Interviewer: How does an antibody grip a surface where acidic side chains, costly to strip of water, lie among exposed hydrophobic ones? That is the problem posed by this lipoyl-binding domain-containing protein from an Actinomycetes bacterium.

The target: MIEVFVPEMENEGQDVYIVDWFKEVGDSISEGDPLLEVMTDKANIEIPSPVTGTLTARNFEIDDRVTPGAALAAIEPA

The starting antibody Fv: VH: EVQLVESGGGLVKPGGSLRLSCAASGFTFDSYHMHWVRQAPGKGLEWVSSITSSGHRAYYADSVKGRFTISRDNSGNSLFLQMNSLRVEDTAVYYCARQHYDRTESGLVAFIYNWGQGTLVTVSS VL: QSVLTQTPSASGTPGQRVTISCSGSRSSFGSLGIYWFQQFPGAAPQLLIYRGDIRSSGVPARFSGSKSDTSASLAISGLRSEDEAHYYCAARESRNSRHVFGGGTKVTVL

Predicted starting complex, target first:
Amino acid sequence: MIEVFVPEMENEGQDVYIVDWFKEVGDSISEGDPLLEVMTDKANIEIPSPVTGTLTARNFEIDDRVTPGAALAAIEPA
Amino acid sequence: EVQLVESGGGLVKPGGSLRLSCAASGFTFDSYHMHWVRQAPGKGLEWVSSITSSGHRAYYADSVKGRFTISRDNSGNSLFLQMNSLRVEDTAVYYCARQHYDRTESGLVAFIYNWGQGTLVTVSS
Amino acid sequence: QSVLTQTPSASGTPGQRVTISCSGSRSSFGSLGIYWFQQFPGAAPQLLIYRGDIRSSGVPARFSGSKSDTSASLAISGLRSEDEAHYYCAARESRNSRHVFGGGTKVTVL
Repeated sequence: MIEVFVPEMENEGQDVYIVDWFKEVGDSISEGDPLLEVMTDKANIEIPSPVTGTLTARNFEIDDRVTPGAALAAIEPA
Repeated sequence: EVQLVESGGGLVKPGGSLRLSCAASGFTFDSYHMHWVRQAPGKGLEWVSSITSSGHRAYYADSVKGRFTISRDNSGNSLFLQMNSLRVEDTAVYYCARQHYDRTESGLVAFIYNWGQGTLVTVSS
Repeated sequence: QSVLTQTPSASGTPGQRVTISCSGSRSSFGSLGIYWFQQFPGAAPQLLIYRGDIRSSGVPARFSGSKSDTSASLAISGLRSEDEAHYYCAARESRNSRHVFGGGTKVTVL
């Protein structure tokens, strides 16, 4: 199981929010594919899947404020 | 100085096609979700379609799903609506609109804030 | 599908207070989700109120909003002839990208 996080540069004491999800739990995803969009103080950013596999958890819903340091999602590698 | 300028409206027969464009300026276009909203003559506002800031996901009202395609060119600061299989009931002023967010302790609050002037689409025999 | 229901019309004389109502589902109406537009004939809508009760930049203080779990109101105090317009409430449906609009309220200044 691989957890997905906000990139460290974007997570330096900034509020982060879930803007949209591009995959549903149970969907297949390839490494580098867009998984979700987040909003930081500076910009909206897309977060890609770090691995090829299956999305097994989405830990936040659209519009949620992300808990600092929390995993956004979990992926079971193929 | 957010500016949104629609174009491409006109008269078309039922079954025809049109492509609407929206030129954006005064903001970082690729950071914003964008919308098409329409208003039939003498009627209220109807949400038509939206697209994520990157263009990776798009959403449609049931009344247009399968006939309309929203797209964007982030390098050219442009939003598009391809309208196929047009019907008389698609007659409306079509607005390009930018979504805005407020960030709060409880989450994001999204609303449509900036609107273009609209472009008229008339579908008539 | 979410539906926002507005009173279809309201009227008053100059100086009076007019109140416009908007009702809908709890999923559309959380304490932060409702916003309002003013639209003059032939013009694009313009944002008046967002987050239920916050005035957009440049909106006079005589416009005010209020909200509850399933309803919202727009009030115009000190009504002026230039306030004659259509007013729309709107919301983003909870947890998705879709926005919904009320049917609009025509305000007439007598």

Designer: Every structure here is modelled, and every effect on binding comes from a computed assessment of the interface, not a measurement. Antibody residues carry HC or LC, for heavy or light chain, and are numbered sequentially along each. Unlabelled residues are the target's.

Interviewer: HC Leu108 rests against Tyr17, Val19 and Asp63, pairing backbones with Asp63. Does HC leucine 108 to alanine make a better binder?

Designer: No, a worse one is predicted. The backbone hydrogen bond survives but the Val19 contact goes, suggesting that alanine is too short for this patch.

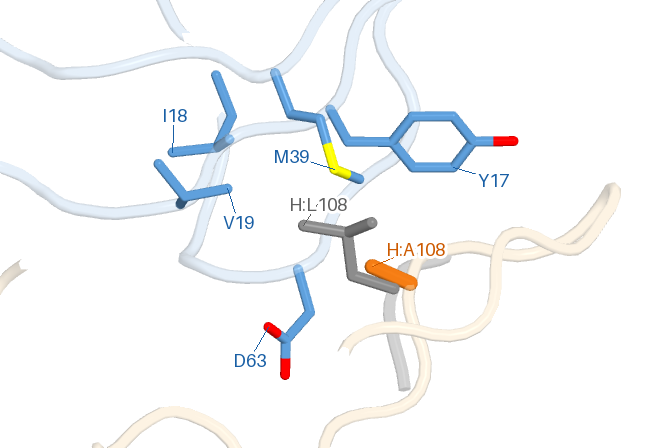
HC leucine 108 to alanine, old side chain gray and new orange, with target residues including Tyr17, Val19 and Asp63 in blue. These views use one predicted model apiece and draw its polar contacts as dashes; the text counts only contacts that most of the models share.

Interviewer: At that same patch, what does HC leucine 108 to lysine do to affinity?

Designer: It sharply reduces predicted affinity, leaving no reliable binding pose. Burying a charge against Tyr17 and Val19 is probably costly.

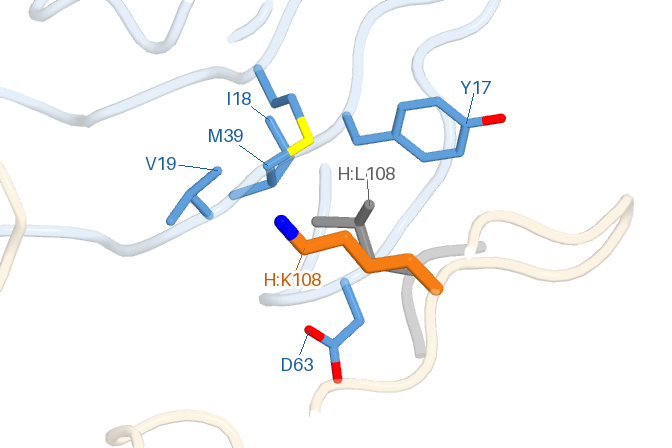
HC leucine 108 to lysine, overlaid on the earlier pose near Tyr17 and Val19.

Interviewer: HC Ser53 hydrogen-bonds to Glu37, and HC Arg57 contacts Trp21, Phe22 and Glu24. Keep or cut HC serine 53 to asparagine, arginine 57 to leucine and leucine 108 to serine?

Designer: Cut; modelled binding is far worse. Without a trustworthy pose, I can't divide the blame.

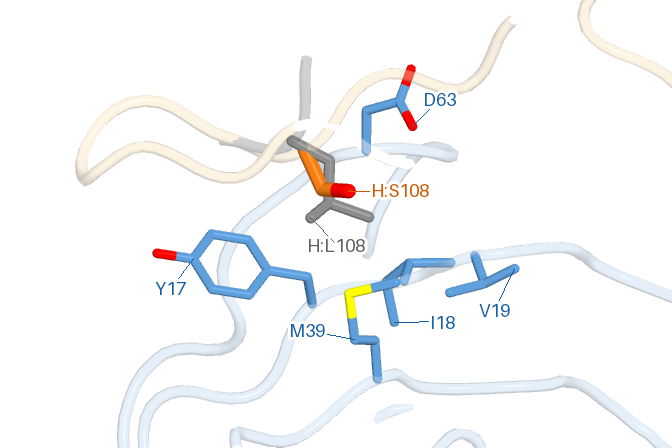
HC leucine 108 to serine, near Tyr17, Val19 and Asp63.

Interviewer: HC His56 touches Pro34 and hydrogen-bonds to Glu46. Does HC histidine 56 to threonine improve the binder?

Designer: Yes, by prediction, and this becomes the current lead. Threonine keeps both contacts and adds Phe22. Its small, branched side chain probably suits a spot needing both packing and a hydrogen bond.

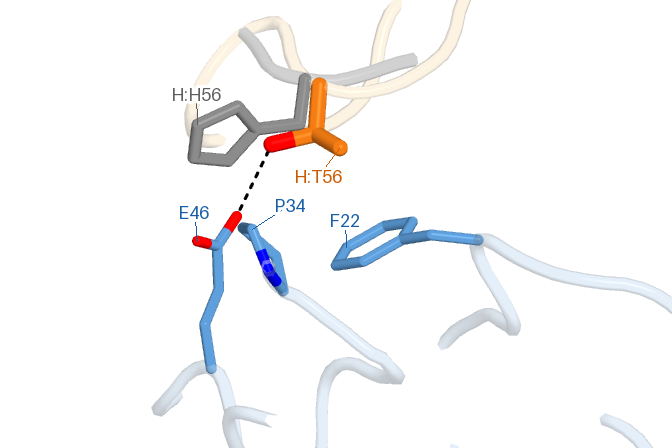
HC histidine 56 to threonine, with Phe22, Pro34 and Glu46.

Interviewer: LC Arg95 forms a salt bridge with Asp64. How does LC arginine 95 to lysine affect affinity?

Designer: Predicted affinity is about the same, so arginine stays. Lysine trades the bridge for contact with Glu61, apparently an even exchange.

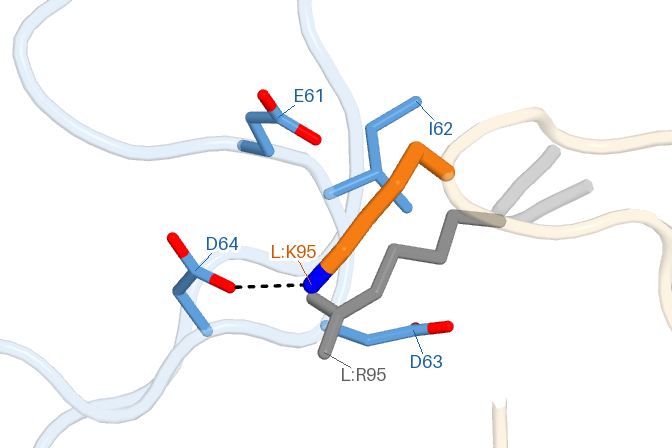
LC arginine 95 to lysine, near Glu61 and Asp64.

Interviewer: Your call on HC serine 53 to threonine, serine 106 to glutamate and glycine 107 to lysine? The first position bonds to Glu37, the second lacks a steady partner, and the third grazes Tyr17, Asp63 and Arg65.

Designer: Indifferent; computed binding is flat and the current lead stands. Threonine retains the Glu37 bond and touches Asn44, while the new charges only skim the target.

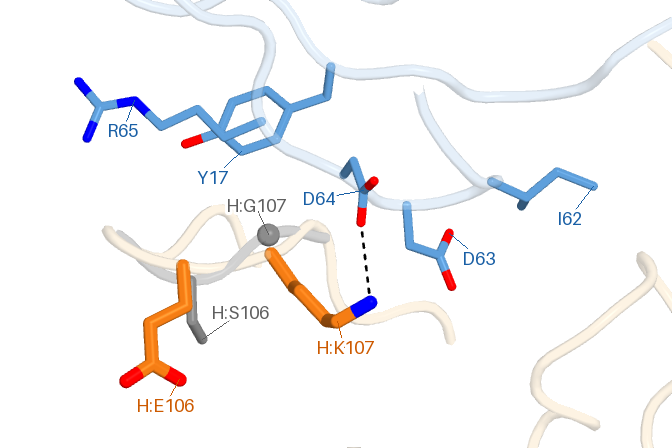
HC glycine 107 to lysine and serine 106 to glutamate, near Tyr17, Asp63 and Arg65.

Interviewer: HC His33 touches Val19 and Asp20 and bonds to Glu37. Is the binder better with HC histidine 33 to serine, serine 53 to histidine and glycine 107 to aspartate, plus LC arginine 95 to isoleucine?

Designer: No, it's predicted to be far worse, with no dependable pose. Replacing two partners of Glu37 together may contribute.

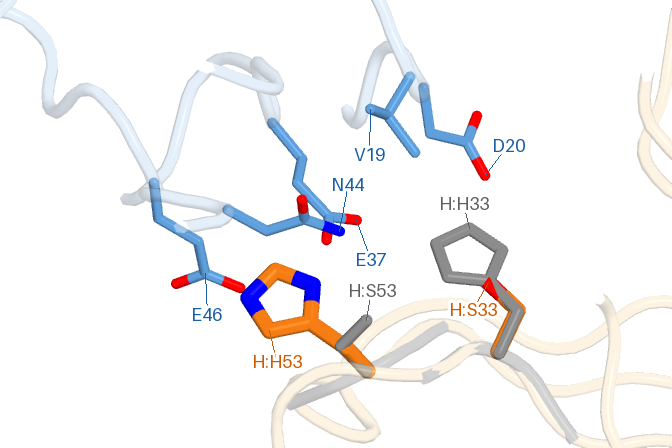
HC serine 53 to histidine and histidine 33 to serine, overlaid on the earlier pose near Asp20 and Glu37.

Interviewer: HC Arg103 lies against Tyr17 and Met39, bridges to Asp41 and bonds to the Asp15 and Thr40 backbones. What happens with HC arginine 103 to lysine plus, at positions without steady contacts, HC aspartate 102 to valine, serine 106 to glutamate and alanine 110 to arginine?

Designer: Predicted affinity rises, and all four enter the current lead. HC Arg110 reaches Val19's backbone and forms a salt bridge with Asp63. HC Lys103 keeps Tyr17, Met39 and Thr40, while the other two remain unengaged. The new arginine plausibly helps, but no variant isolates it.

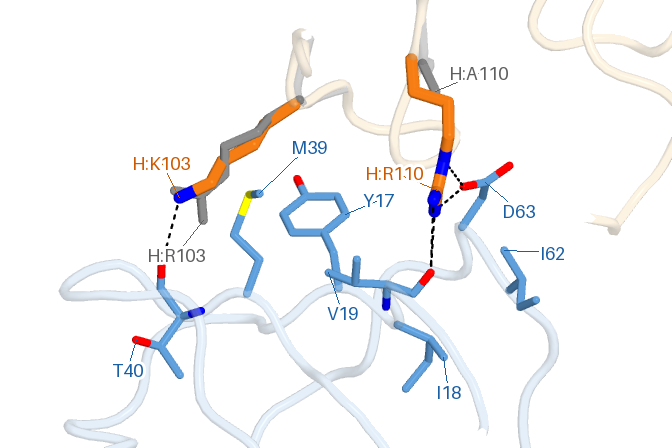
HC arginine 103 to lysine and alanine 110 to arginine, with Tyr17, Val19, Met39 and Asp63.

Interviewer: HC His33 contacts Val19 and Glu37, HC Ser54 bonds to Glu46, and LC Ser97 brushes Asp20 and Ile62. Keep or cut HC histidine 33 to tyrosine and serine 54 to lysine, with LC serine 97 to glutamine?

Designer: Keep; modelled binding improves, making this the current lead. Tyrosine and glutamine both hydrogen-bond to Asp20 and contact Val19. Lysine lies along Glu46 and bonds to Asn44's backbone. Together these seem to outweigh contacts lost elsewhere.

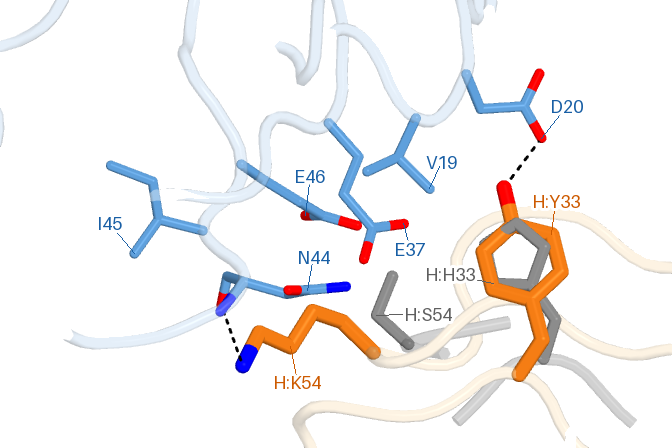
HC histidine 33 to tyrosine and serine 54 to lysine, with Asp20, Asn44 and Glu46.

Interviewer: HC Ser53 holds Glu37, HC Glu105 pairs with Arg65, and HC Arg110 holds Val19 and Asp63. Do HC serine 53 to glycine, glutamate 105 to asparagine and arginine 110 to phenylalanine make a better binder?

Designer: No, a worse one in the model. Glycine loses Glu37 and the others hardly reach their partners. Losing two salt bridges probably contributes.

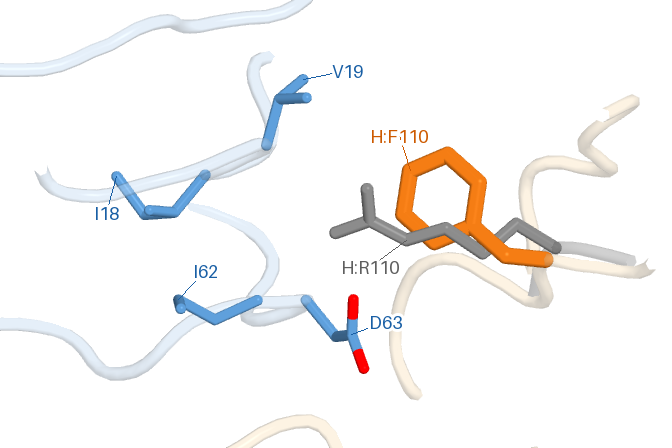
HC arginine 110 to phenylalanine, near Val19 and Asp63.

Interviewer: HC Ser31 contacts Asn44, and HC Arg57 holds Phe22 and Trp21's backbone. How does affinity respond to HC serine 31 to alanine and arginine 57 to tyrosine plus, at two partners of Val19, HC arginine 110 to tryptophan and LC glutamine 97 to asparagine?

Designer: Predicted affinity falls steeply. Contacts with Asn44, Phe22, Asp63 and Asp20 persist, and tyrosine bonds to Pro34. But the hydrogen bonds to the Val19 and Trp21 backbones vanish, along with two salt bridges, which may explain the drop.

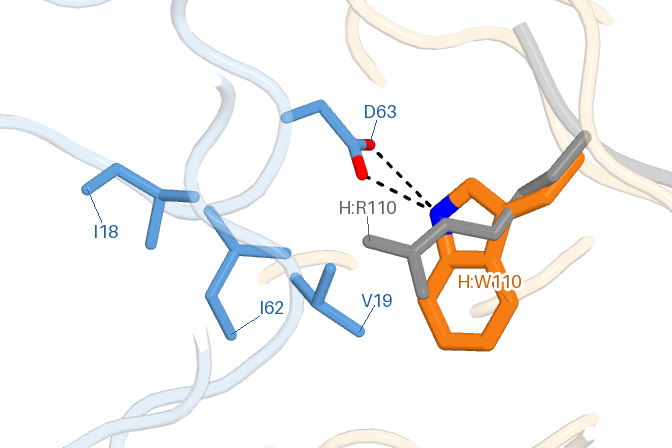
HC arginine 110 to tryptophan, near Val19 and Asp63.

Interviewer: HC Tyr101 and HC Leu108 both touch Met39, while HC Glu105 pairs with Arg65 and LC Arg92 with Asp63. Your call on HC tyrosine 101 to phenylalanine, glutamate 105 to isoleucine and leucine 108 to phenylalanine, with LC arginine 92 to aspartate?

Designer: Cut; computed binding is much worse. Both phenylalanines keep their packing, but both salt bridges disappear. I suspect those losses, and the acid introduced near Asp63.

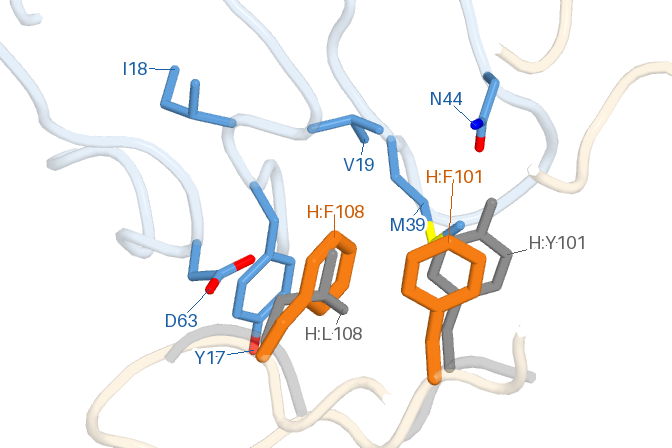
HC leucine 108 and tyrosine 101, each to phenylalanine, with Tyr17, Val19 and Met39.

Interviewer: In the current lead, HC Lys103 touches Tyr17 and Met39 and bridges to Asp41. Is HC lysine 103 to phenylalanine an improvement?

Designer: No, the prediction is about the same, so lysine stays. The ring covers Tyr17, Met39, Thr40 and Asp41, and that packing may offset the missing charge.

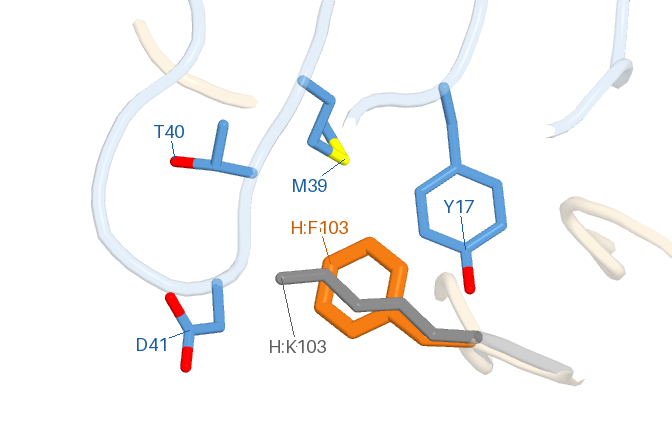
HC lysine 103 to phenylalanine, with Tyr17, Met39 and Asp41.

Interviewer: HC Lys54 holds Asn44 and Glu46, and HC Arg57 holds Trp21 and Phe22. What do HC lysine 54 to threonine, arginine 57 to phenylalanine and lysine 103 to valine do to affinity?

Designer: They greatly reduce it in the model. Threonine bonds to Glu46 and phenylalanine covers Phe22 and Pro34, but HC Thr56 loses all three partners. Valine reaches only Tyr17. A displaced neighbour and thinner packing could both matter.

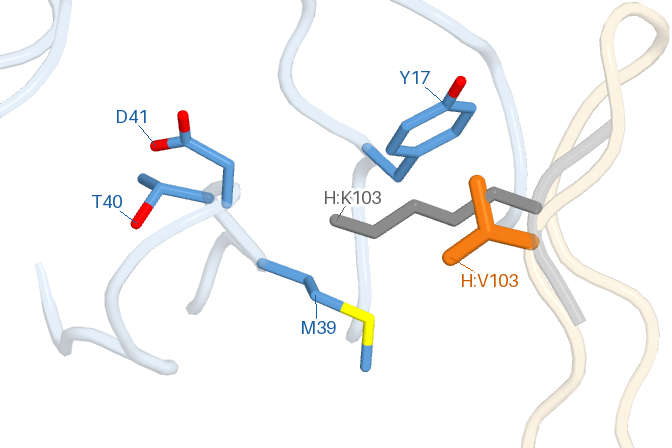
HC lysine 103 to valine, near Tyr17, Met39 and Asp41.

Interviewer: HC serine 53 to aspartate replaces the hydroxyl bonded to Glu37. Keep, cut or indifferent?

Designer: Indifferent; predicted binding is flat, so serine stays. Aspartate sits near Glu37's like charge, but a new hydrogen bond to Asn44 may compensate.

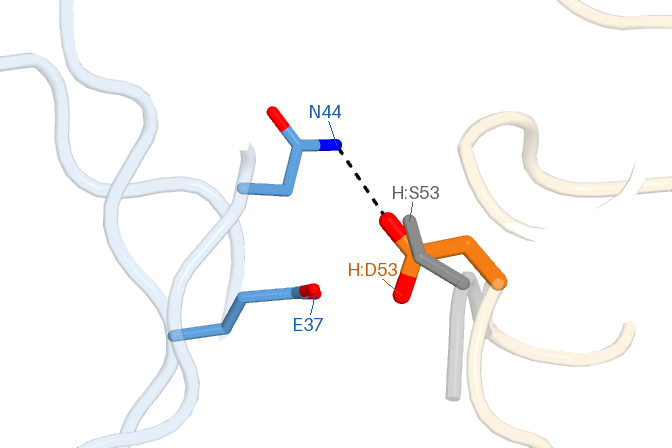
HC serine 53 to aspartate, with Glu37 and Asn44.

Interviewer: LC Leu32 grazes Asp63. Does LC leucine 32 to threonine help alongside HC serine 53 to threonine, tyrosine 101 to leucine and lysine 103 to isoleucine, which replace partners of Glu37, Met39 and Asp41?

Designer: No, weaker binding is expected. The Met39 packing persists, but neither threonine engages firmly and the salt bridges to Asp41 and Arg65 go. Polar losses probably outweigh the gains elsewhere.

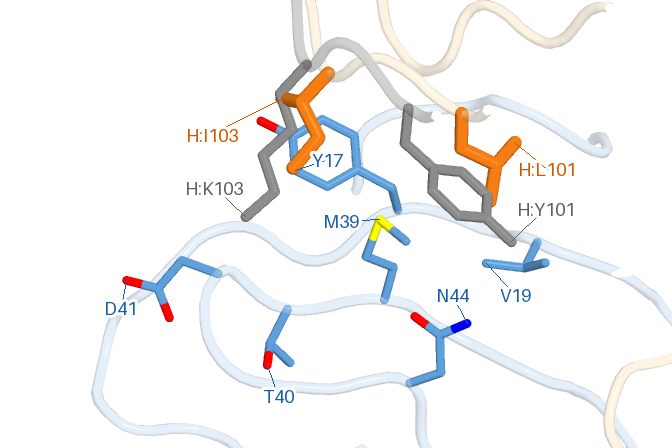
HC lysine 103 to isoleucine and tyrosine 101 to leucine, near Tyr17, Met39 and Asp41.

Interviewer: HC Thr52 skims Asp20, Phe22 and Glu37. Where does affinity go with HC threonine 52 to histidine plus, over Met39, HC tyrosine 101 to asparagine and lysine 103 to tyrosine?

Designer: Down, by prediction. Histidine bonds to Glu37 and the new tyrosine packs broadly, but asparagine scarcely reaches Met39 and hydrogen bonds to Asn44 disappear. Those losses may dominate.

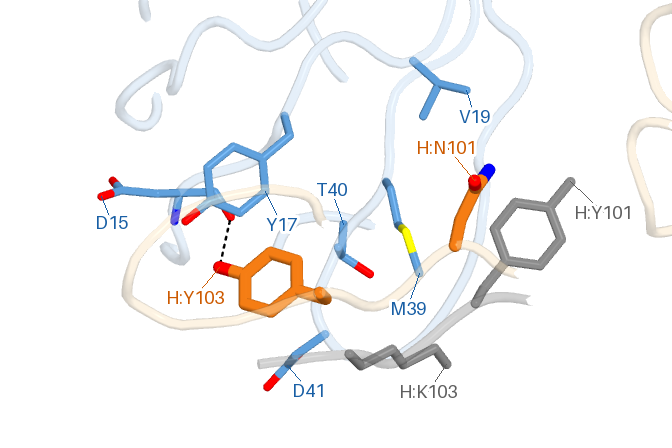
HC lysine 103 to tyrosine and tyrosine 101 to asparagine near Tyr17 and Met39, with the old binder overlaid on the new pose.

Interviewer: Which design comes out best overall?

Designer: The current lead, predicted to bind far better than the start. Its HC mutations are histidine 33 to tyrosine, serine 54 to lysine, histidine 56 to threonine, aspartate 102 to valine, arginine 103 to lysine, serine 106 to glutamate and alanine 110 to arginine. It also carries LC serine 97 to glutamine.

Its sequence: VH: EVQLVESGGGLVKPGGSLRLSCAASGFTFDSYYMHWVRQAPGKGLEWVSSITSKGTRAYYADSVKGRFTISRDNSGNSLFLQMNSLRVEDTAVYYCARQHYVKTEEGLVRFIYNWGQGTLVTVSS VL: QSVLTQTPSASGTPGQRVTISCSGSRSSFGSLGIYWFQQFPGAAPQLLIYRGDIRSSGVPARFSGSKSDTSASLAISGLRSEDEAHYYCAARESRNQRHVFGGGTKVTVL

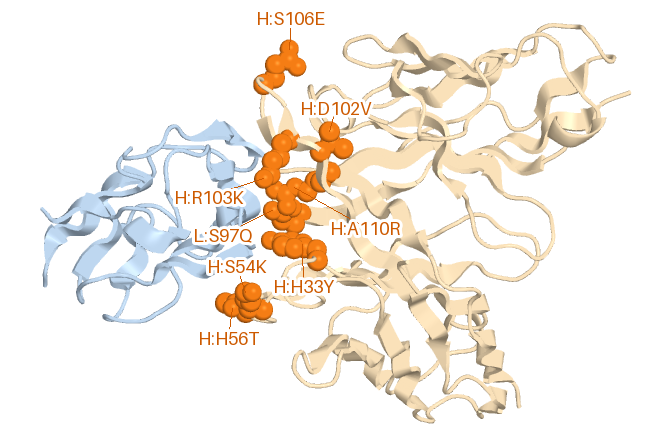
The final complex, target pale blue and binder pale orange, with side chains that differ from the start as orange spheres.

Interviewer: So what does this target want from a binder?

Designer: The predictions favor hydrophobic cover over Tyr17, Val19 and Met39, with leucine at HC 108, tyrosine at HC 101, and lysine or phenylalanine at HC 103. A compact threonine at HC 56 suits Phe22, Pro34 and Glu46.

Around that packing, they favor hydrogen-bond donors for the acids and exposed backbone: HC Arg110 and LC Arg92 at Asp63, HC Tyr33 and LC Gln97 at Asp20, HC Lys54 at Asn44 and HC Arg57 at Trp21. HC Glu105 supplies a counter-charge for Arg65. Most of this evidence comes from combined mutations, so individual credit is uncertain.

They disfavor alanine or lysine at HC 108, and combinations that trade several polar contacts for hydrophobic side chains.